# Reading an antibody interface on thioredoxin

A tryptophan, with its broad aromatic ring, sits just before the paired cysteines of the target, a thioredoxin from Alistipes. The binder is an antibody Fv. All structures and binding effects here come from computation, not from experiment.

Target: MKDFDKIIWRDAVTLADFFATWCGPCQAMVPVIDRFQTEMNGRADVYRIDVDDPDMLEIVRRYNISSVPTLVIFRRGEVLWRRSGLIGYRELREAFDTIEQREHAVHH

Starting binder: VH: QVQLVQSGAEVKKPGESLKISCKGSGYTFTSYQIGWVRQKPGKGLEWVGIIFPLSNWKRYSPSFQGLVTFSADKSSSTAYLQWSSLQASDTAIYYCARDEMYELEILFDVWGQGTTVTVSS VL: QSVLTQPPSASGTPGQRVTISCSGGSSLTGNSRVNWYQQLPATAPKLLIYNNDRRPSGVSDRFSGSKSGTSASLAISGLQSVDEADYFCAAIDSSLGVNLFGGGTKLTVL

Predicted structure:
Amino acid sequence: MKDFDKIIWRDAVTLADFFATWCGPCQAMVPVIDRFQTEMNGRADVYRIDVDDPDMLEIVRRYNISSVPTLVIFRRGEVLWRRSGLIGYRELREAFDTIEQREHAVHH
Amino acid sequence: QVQLVQSGAEVKKPGESLKISCKGSGYTFTSYQIGWVRQKPGKGLEWVGIIFPLSNWKRYSPSFQGLVTFSADKSSSTAYLQWSSLQASDTAIYYCARDEMYELEILFDVWGQGTTVTVSS
Amino acid sequence: QSVLTQPPSASGTPGQRVTISCSGGSSLTGNSRVNWYQQLPATAPKLLIYNNDRRPSGVSDRFSGSKSGTSASLAISGLQSVDEADYFCAAIDSSLGVNLFGGGTKLTVL
């Protein structure tokens, strides 16, 4: 919980995967998230948040997570993008690339 | 218009196999999980487990692990519950139900009519 | 072991308010979401309340839900004879990642 706040406030881009152990679609996202993490090679950090973990209750409430799976991209404490439901790798990568281009243009 | 229609009642003997079905219509079948729920005569509801038809991912209640098998056929929008060897204690009504999976809970918003399974010698 | 405890029965007269409890002990947390299902005689269960206190479309506002800590409650106001049914709470046991149903409460309308 405290460590999560420090992570999302960095300049580095963080992909958060909000999931539950009883959620089949969440499990279907694992290969997509794993591929993303591998191909980013340190350009983005990936964190998986179990919405049923009592230690994550405040995080789930703070960011208004109301369904699983939910993906959120953070930078400097801001939500840059979010998506609920299944997506494929191509769609996730295109979203990330768009965000990265936009952040470069705004922050030089 | 969202419906789950289950196969008809079954009368079986101990040791026989059985496969019952649950056909979904009026919605995108592969976008939702299907849960199975048992109700023994005069008793409450018991969660058997859940399947996500798109990926064939399954979770069984510990009480049912190894006793039943879930499957789904995406092309026919049908989920299945199967026993390899029925016992008299399997006598019950078996419901399928759709899980509204975009919530923070398993939420059975649509139920099938139930399939009565009777196992007697 | 994991269990949601409900009283086995409840009763009231037409027009009264009746509550049905659901106690999870260690199976529920402050983060848990409790659902309620109504089962009329010889029919399939029907979703009545979700996410502790929300009503799906088509469910009468005579039904309300609440949760405090590890306990949940279903309230039925303006009791009617058609409310005579079995009522089940349900929630995820987060430590096991499984769904639980309470034992059920048979409501009799006198």

Numbering runs sequentially along each chain, without an antibody scheme. Binder residues are marked heavy-chain or light-chain, and all others, such as that tryptophan, W22, belong to the target. Each mutant is built from and compared with the parent, the best design so far.

## Mutant 1

Heavy-chain I to T at position 50 comes with S to F at position 55, both in CDR-H2. The old residues graze W22 and A28, respectively. Is this mutant a better or worse one to order?

Result: Worse; predicted binding drops sharply. No reliable pose emerges, so the parent stays. The phenylalanine may be too bulky, or the isoleucine may support neighbouring residues.

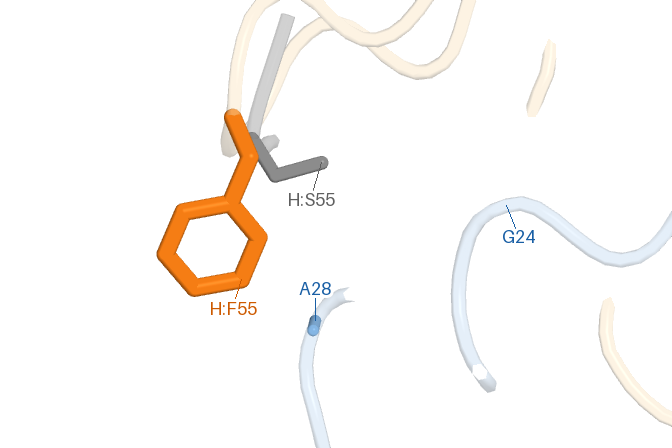
Heavy-chain S to F at position 55 near G24 and A28, with the old side chain gray, the new orange and the target blue. Here and below, any dashes link polar atoms that lie close in one sampled model; only those that persist from model to model count as bonds in the text.

## Mutant 2

The heavy-chain substitutions are Q to W at position 33 and E to F at position 105. The glutamine hydrogen-bonds to the W22 and G24 backbone and rests on P25; the glutamate brushes W22. Would binding be better or worse?

Result: Much worse, the prediction suggests, with no trustworthy placement. Tryptophan probably cannot reproduce the amide's hydrogen bonds, and either ring could crowd the site.

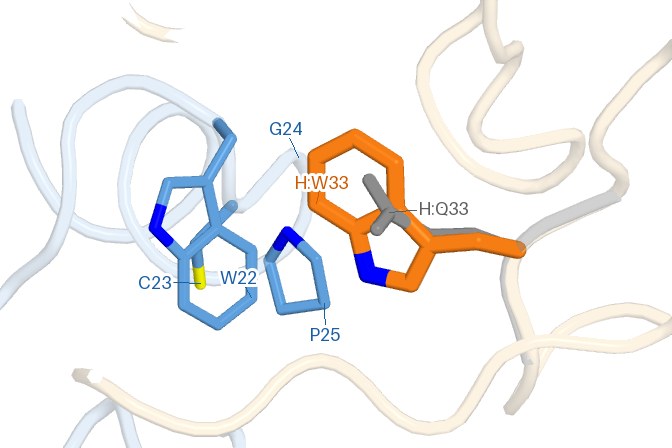
Heavy-chain Q to W at position 33, overlaid on the parent's pose near W22, C23, G24 and P25.

## Mutant 3

In CDR-L3, light-chain I to E at position 92 joins S to T at position 94. The isoleucine lies against W22, the serine against D52. Does this raise binding?

Result: It doesn't; it greatly lowers predicted binding and leaves the pose uncertain. Glutamate plausibly suits neither the tryptophan's nonpolar face nor the acidic D52.

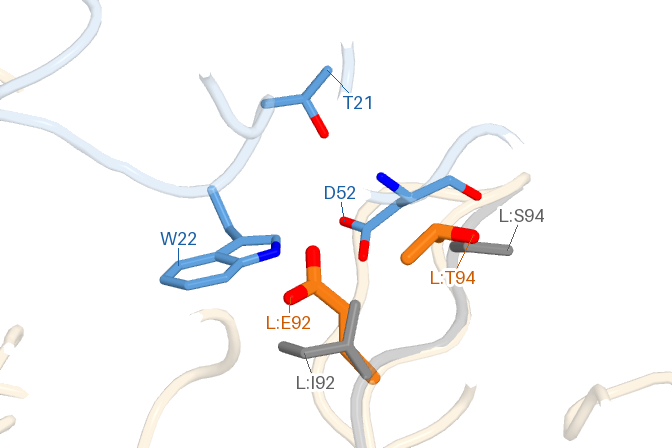
Light-chain I to E at position 92 and S to T at position 94, overlaid on the parent's pose near T21, W22 and D52.

## Mutant 4

Heavy-chain F to I at position 52 accompanies Y to D at position 102. The phenylalanine covers G24, P25 and L86, and the tyrosine meets G85. Does binding get worse or better?

Result: Far worse, most likely, with no dependable pose predicted. Isoleucine may be a poor stand-in for a flat ring over G24 and P25, though the new charge could also contribute.

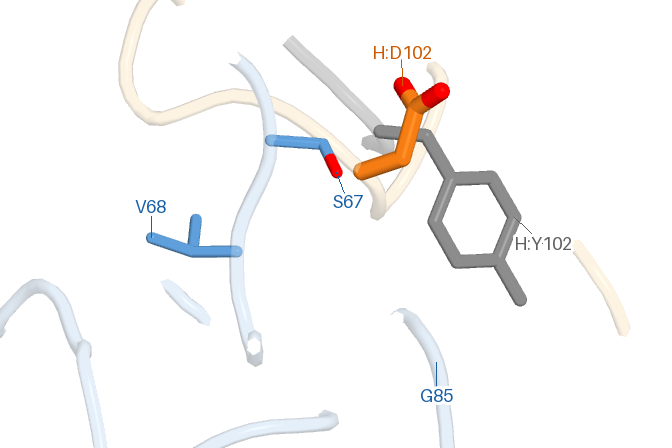
Heavy-chain Y to D at position 102, overlaid on the parent's pose near S67, V68 and G85.

## Mutant 5

In CDR-H3, heavy-chain Y to T at position 102 pairs with L to S at position 104. The tyrosine touches G85, while the leucine nestles among V51, I65, S66 and S67. How does affinity compare with the parent's?

Result: It falls far short in the prediction, and the pose is unresolved. A small, polar serine would probably leave the leucine's partly hydrophobic niche unfilled.

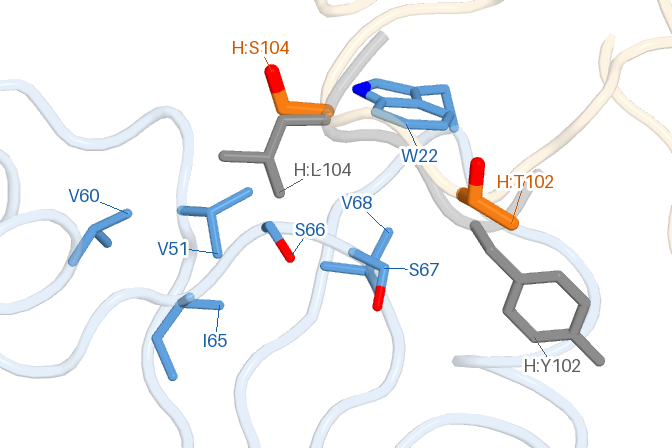
Heavy-chain Y to T at position 102 and L to S at position 104, overlaid on the parent's pose near W22, V51 and I65 through V68.

## Mutant 6

The heavy-chain substitutions are I to P at position 50, which grazes W22, and L to I at position 104, which contacts V51 and I65 through S67. Is this a weaker binder?

Result: Yes, it is predicted to be weaker. The proline still grazes W22, but the new isoleucine keeps only I65 and S66. Hydrogen bonds gained from heavy-chain R59 to T21 and light-chain N31 to the L57 backbone do not compensate. Leucine's shape may matter, or proline may strain the binder.

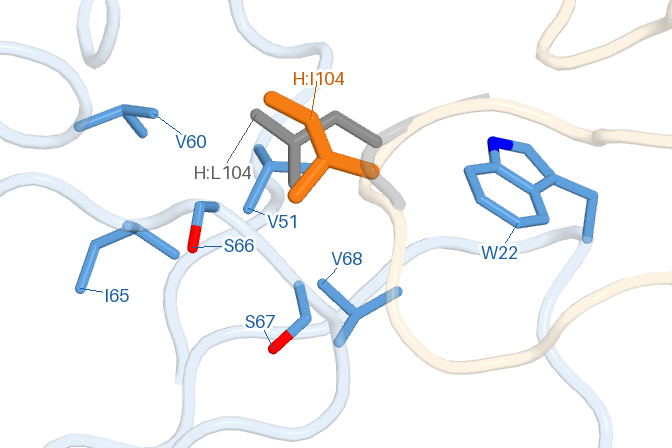
Heavy-chain L to I at position 104 near W22, V51, V60 and I65 through V68.

## Mutant 7

Heavy-chain Y to W at position 102 comes with light-chain S to L at position 94. The old residues lean on G85 and D52, respectively. Is this a better or worse candidate?

Result: Worse; predicted binding drops, and the placement is doubtful. Both side chains grow, and leucine may be an awkward neighbour for the charged D52.

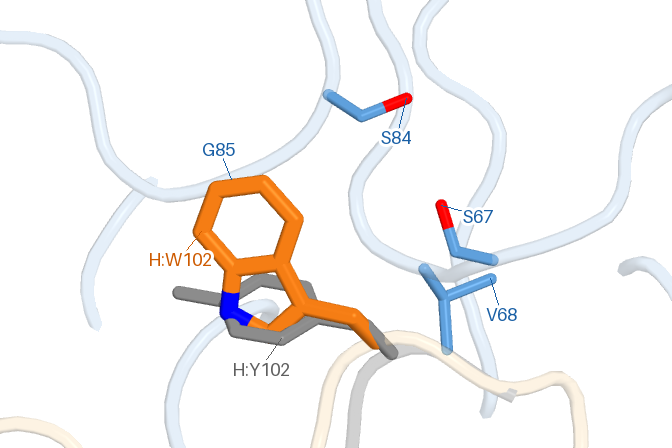
Heavy-chain Y to W at position 102 near S67, V68, S84 and G85.

## Mutant 8

Heavy-chain F to Y at position 52 joins Y to G at position 102. The phenylalanine sits on G24, P25 and L86, the tyrosine on G85. Would the mutant bind better or worse?

Result: Apparently much worse, with no credible modelled pose. The added hydroxyl may not fit that nonpolar patch, but the loss of the other side chain clouds the explanation.

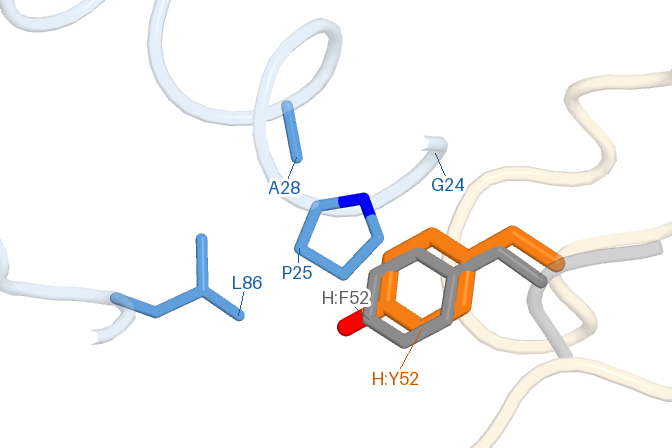
Heavy-chain F to Y at position 52 near G24, P25, A28 and L86.

## Mutant 9

Heavy-chain E to G at position 105 accompanies light-chain L to G at position 96. The glutamate brushes W22, and the leucine has no consistent target contact. Does this raise binding?

Result: It does, by a large predicted margin, and this mutant becomes the parent. Light-chain G96 hydrogen-bonds to T21 through its backbone, heavy-chain G105 still brushes W22, and heavy-chain F52 loses L86. Glycine may let both CDR3 loops settle more comfortably, though their separate contributions are unknown.

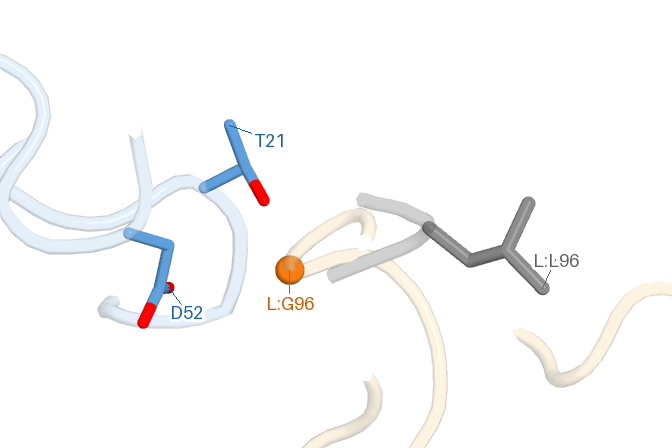
Light-chain L to G at position 96 near T21 and D52, with the old binder overlaid on the new pose.

## Mutant 10

The light-chain substitutions are G to F at position 30 and I to S at position 92. The glycine's backbone hydrogen-bonds to R61, and the isoleucine presses on W22. Does binding get worse or better?

Result: Most likely far worse; the prediction finds no secure pose. Serine offers W22 little nonpolar surface, and phenylalanine may distort CDR-L1.

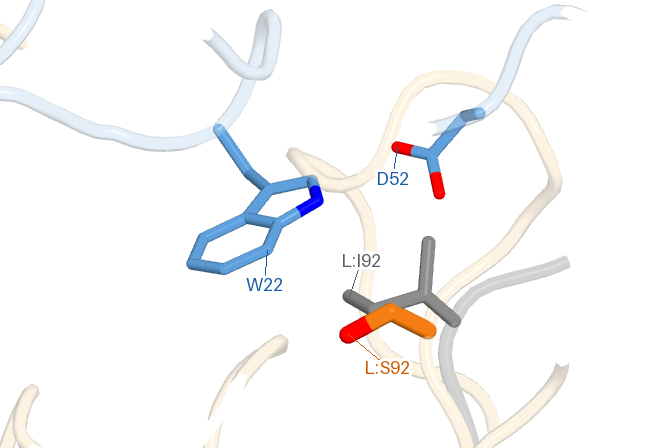
Light-chain I to S at position 92, overlaid on the parent's pose near W22 and D52.

## Mutant 11

Heavy-chain R to D at position 59 pairs with light-chain N to D at position 31. The arginine hydrogen-bonds to the T21 backbone, and the asparagine rests on L57. How does affinity compare?

Result: Predicted affinity falls well short of the parent's, with no clear pose. Aspartate lacks arginine's reach and hydrogen-bond donors, and a charge beside L57 may be costly.

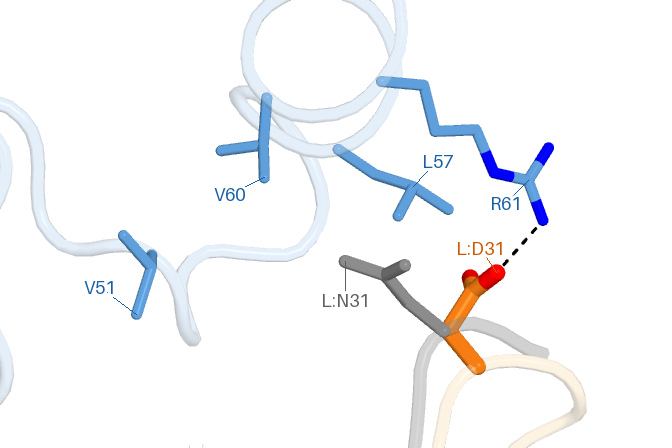
Light-chain N to D at position 31 near V51, L57, V60 and R61.

## Mutant 12

Heavy-chain E to D at position 103 comes with L to F at position 104. The glutamate skims W22 and S66 through V68; the leucine fits against V51 and I65 through S67. Is the mutant weaker?

Result: Yes, much weaker as modelled, and its placement is unreliable. With serine and isoleucine also appearing in poorer mutants, the niche seems particular about leucine's size and shape.

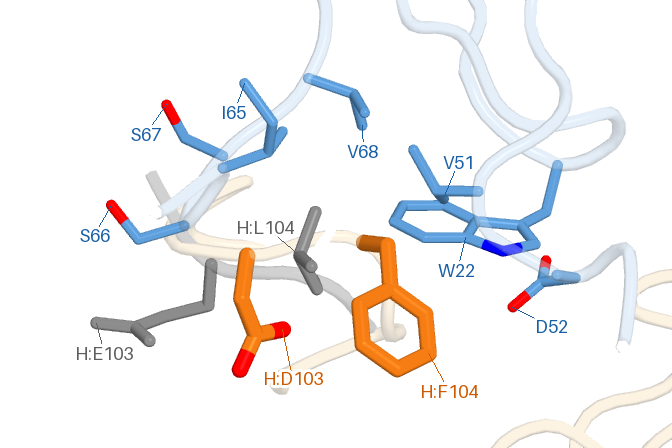
Heavy-chain E to D at position 103 and L to F at position 104, overlaid on the parent's pose near W22, V51, D52 and I65 through V68.

## Mutant 13

The heavy-chain substitutions are W to L at position 57 and I to V at position 106. The tryptophan spans T21 through G24 and Q27, and the isoleucine abuts W22. Is this a better or worse choice?

Result: Worse; expected binding drops steeply, without a convincing pose. Both side chains shrink, probably uncovering the surface around W22.

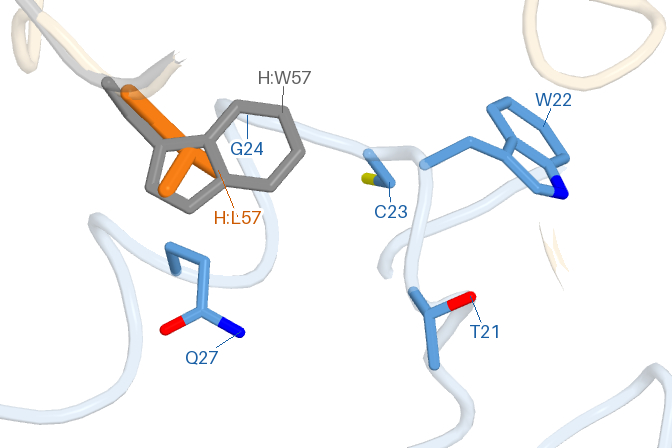
Heavy-chain W to L at position 57, overlaid on the parent's pose near T21 through G24 and Q27.

## Mutant 14

Heavy-chain L to V at position 54 joins light-chain G to K at position 97. The old residues just reach L86 and T21, respectively. Would binding be better or worse?

Result: Much worse, according to the prediction. The valine loses steady contact, the lysine still grazes T21, and light-chain N31 gains a hydrogen bond to the V51 backbone. These shifts hardly explain the drop; CDR-L3 may need glycine's flexibility.

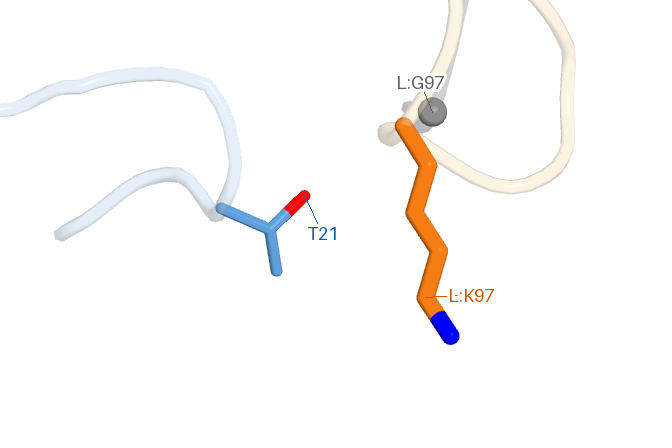
Light-chain G to K at position 97 near T21.

## Mutant 15

Heavy-chain G to E at position 105 restores the starting residue, alongside light-chain N to L at position 99. The glycine brushes W22, and the asparagine has no lasting target contact. Does this raise binding?

Result: It doesn't; predicted binding falls heavily. Contacts at both positions are unchanged, but heavy-chain R59 trades its T21 backbone hydrogen bond for packing against T21 and W22. The reversal suggests that this glycine contributed to mutant 9's gain.

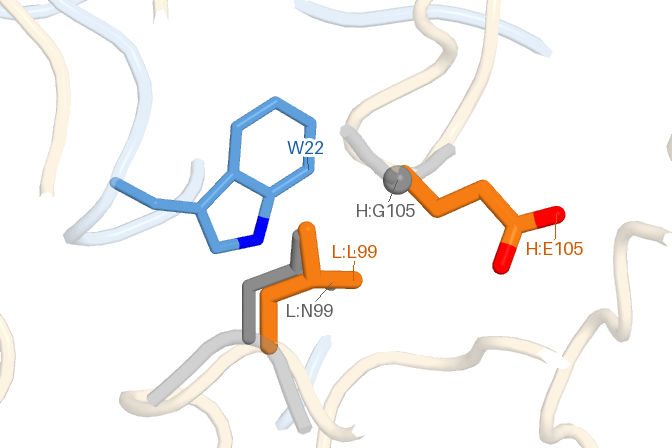
Heavy-chain G to E at position 105 and light-chain N to L at position 99, with W22.

## Mutant 16

Heavy-chain I to L at position 106 accompanies light-chain G to Q at position 97. The isoleucine lies against W22, and the glycine grazes T21. Does binding get worse or better?

Result: Most likely far worse, the prediction says. Both contacts persist, so they offer no explanation. As in mutant 14, replacing this glycine may disturb the loop.

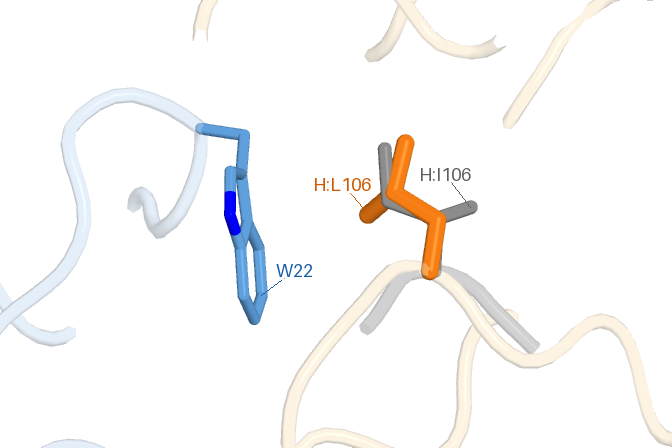
Heavy-chain I to L at position 106 near W22.

## Mutant 17

Heavy-chain Y to K at position 102 pairs with light-chain N to L at position 99. The tyrosine now only skims S66 and S67, and the asparagine makes no regular target contact. How does affinity compare?

Result: The mutant outperforms the parent in predicted affinity and replaces it. The lysine skims the same serines, the leucine has no steady contact, and heavy-chain R59 gains packing on T21. The cause is unclear. Since mutant 15 shares this leucine, its restored glutamate now looks the likelier source of that loss.

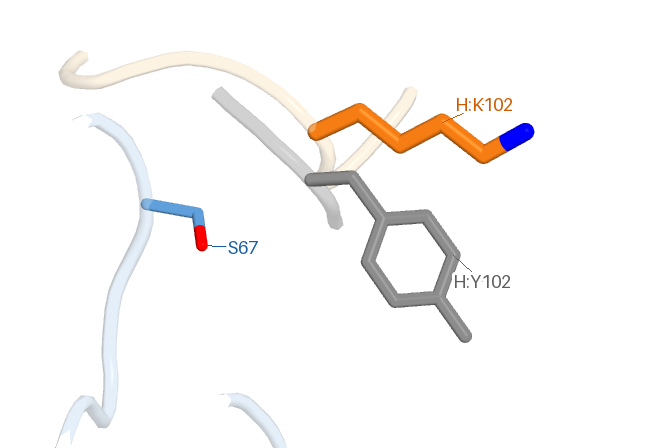
Heavy-chain Y to K at position 102 near S67.

## Mutant 18

Heavy-chain F to S at position 52 comes with light-chain I to L at position 92. The phenylalanine covers G24 and P25, and the isoleucine touches W22. Is this a weaker binder?

Result: Yes, far weaker in the prediction, with no settled pose. Serine presumably leaves P25 uncovered, and leucine may fit W22 less well.

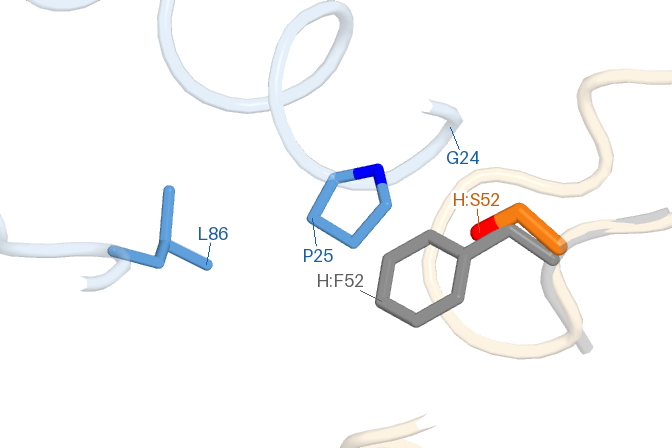
Heavy-chain F to S at position 52 near G24, P25 and L86.

## What this target wants

The best design is mutant 17, predicted to bind far better than the start, with a confidently modelled interface. It carries heavy-chain K102 and G105 and light-chain G96 and L99.

Final binder: VH: QVQLVQSGAEVKKPGESLKISCKGSGYTFTSYQIGWVRQKPGKGLEWVGIIFPLSNWKRYSPSFQGLVTFSADKSSSTAYLQWSSLQASDTAIYYCARDEMKELGILFDVWGQGTTVTVSS VL: QSVLTQPPSASGTPGQRVTISCSGGSSLTGNSRVNWYQQLPATAPKLLIYNNDRRPSGVSDRFSGSKSGTSASLAISGLQSVDEADYFCAAIDSSGGVLLFGGGTKLTVL

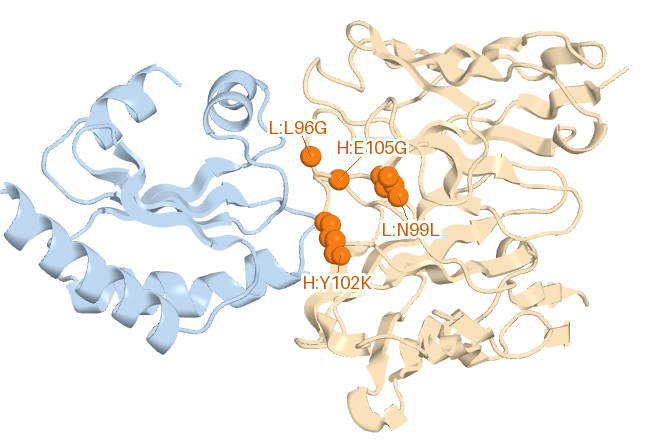
The final complex, with the target pale blue, the binder pale orange and side chains that differ from the start as orange spheres.

The predictions favor enclosing W22 with a large aromatic, heavy-chain W57, and branched hydrophobic residues, heavy-chain I106 and light-chain I92. Next door, heavy-chain Q33 supplies an amide for the W22 and G24 backbone, while heavy-chain F52 and M101 give P25 nonpolar cover. Heavy-chain L104 fits against I65 through S67 and forms a backbone-to-backbone hydrogen bond with S66.

Around the rim, heavy-chain R59 and the backbone of light-chain G96 meet T21, and light-chain T29 and N31 rest on P54 and L57. The predictions favor glycine at heavy-chain position 105 and light-chain positions 96 and 97, and accommodate lysine at heavy-chain position 102.

They disfavor shrinking or reshaping the central hydrophobic side chains, replacing those glycines, and introducing acidic residues near T21, W22 or L57. Because every mutant combines two substitutions, each single-position preference remains an inference.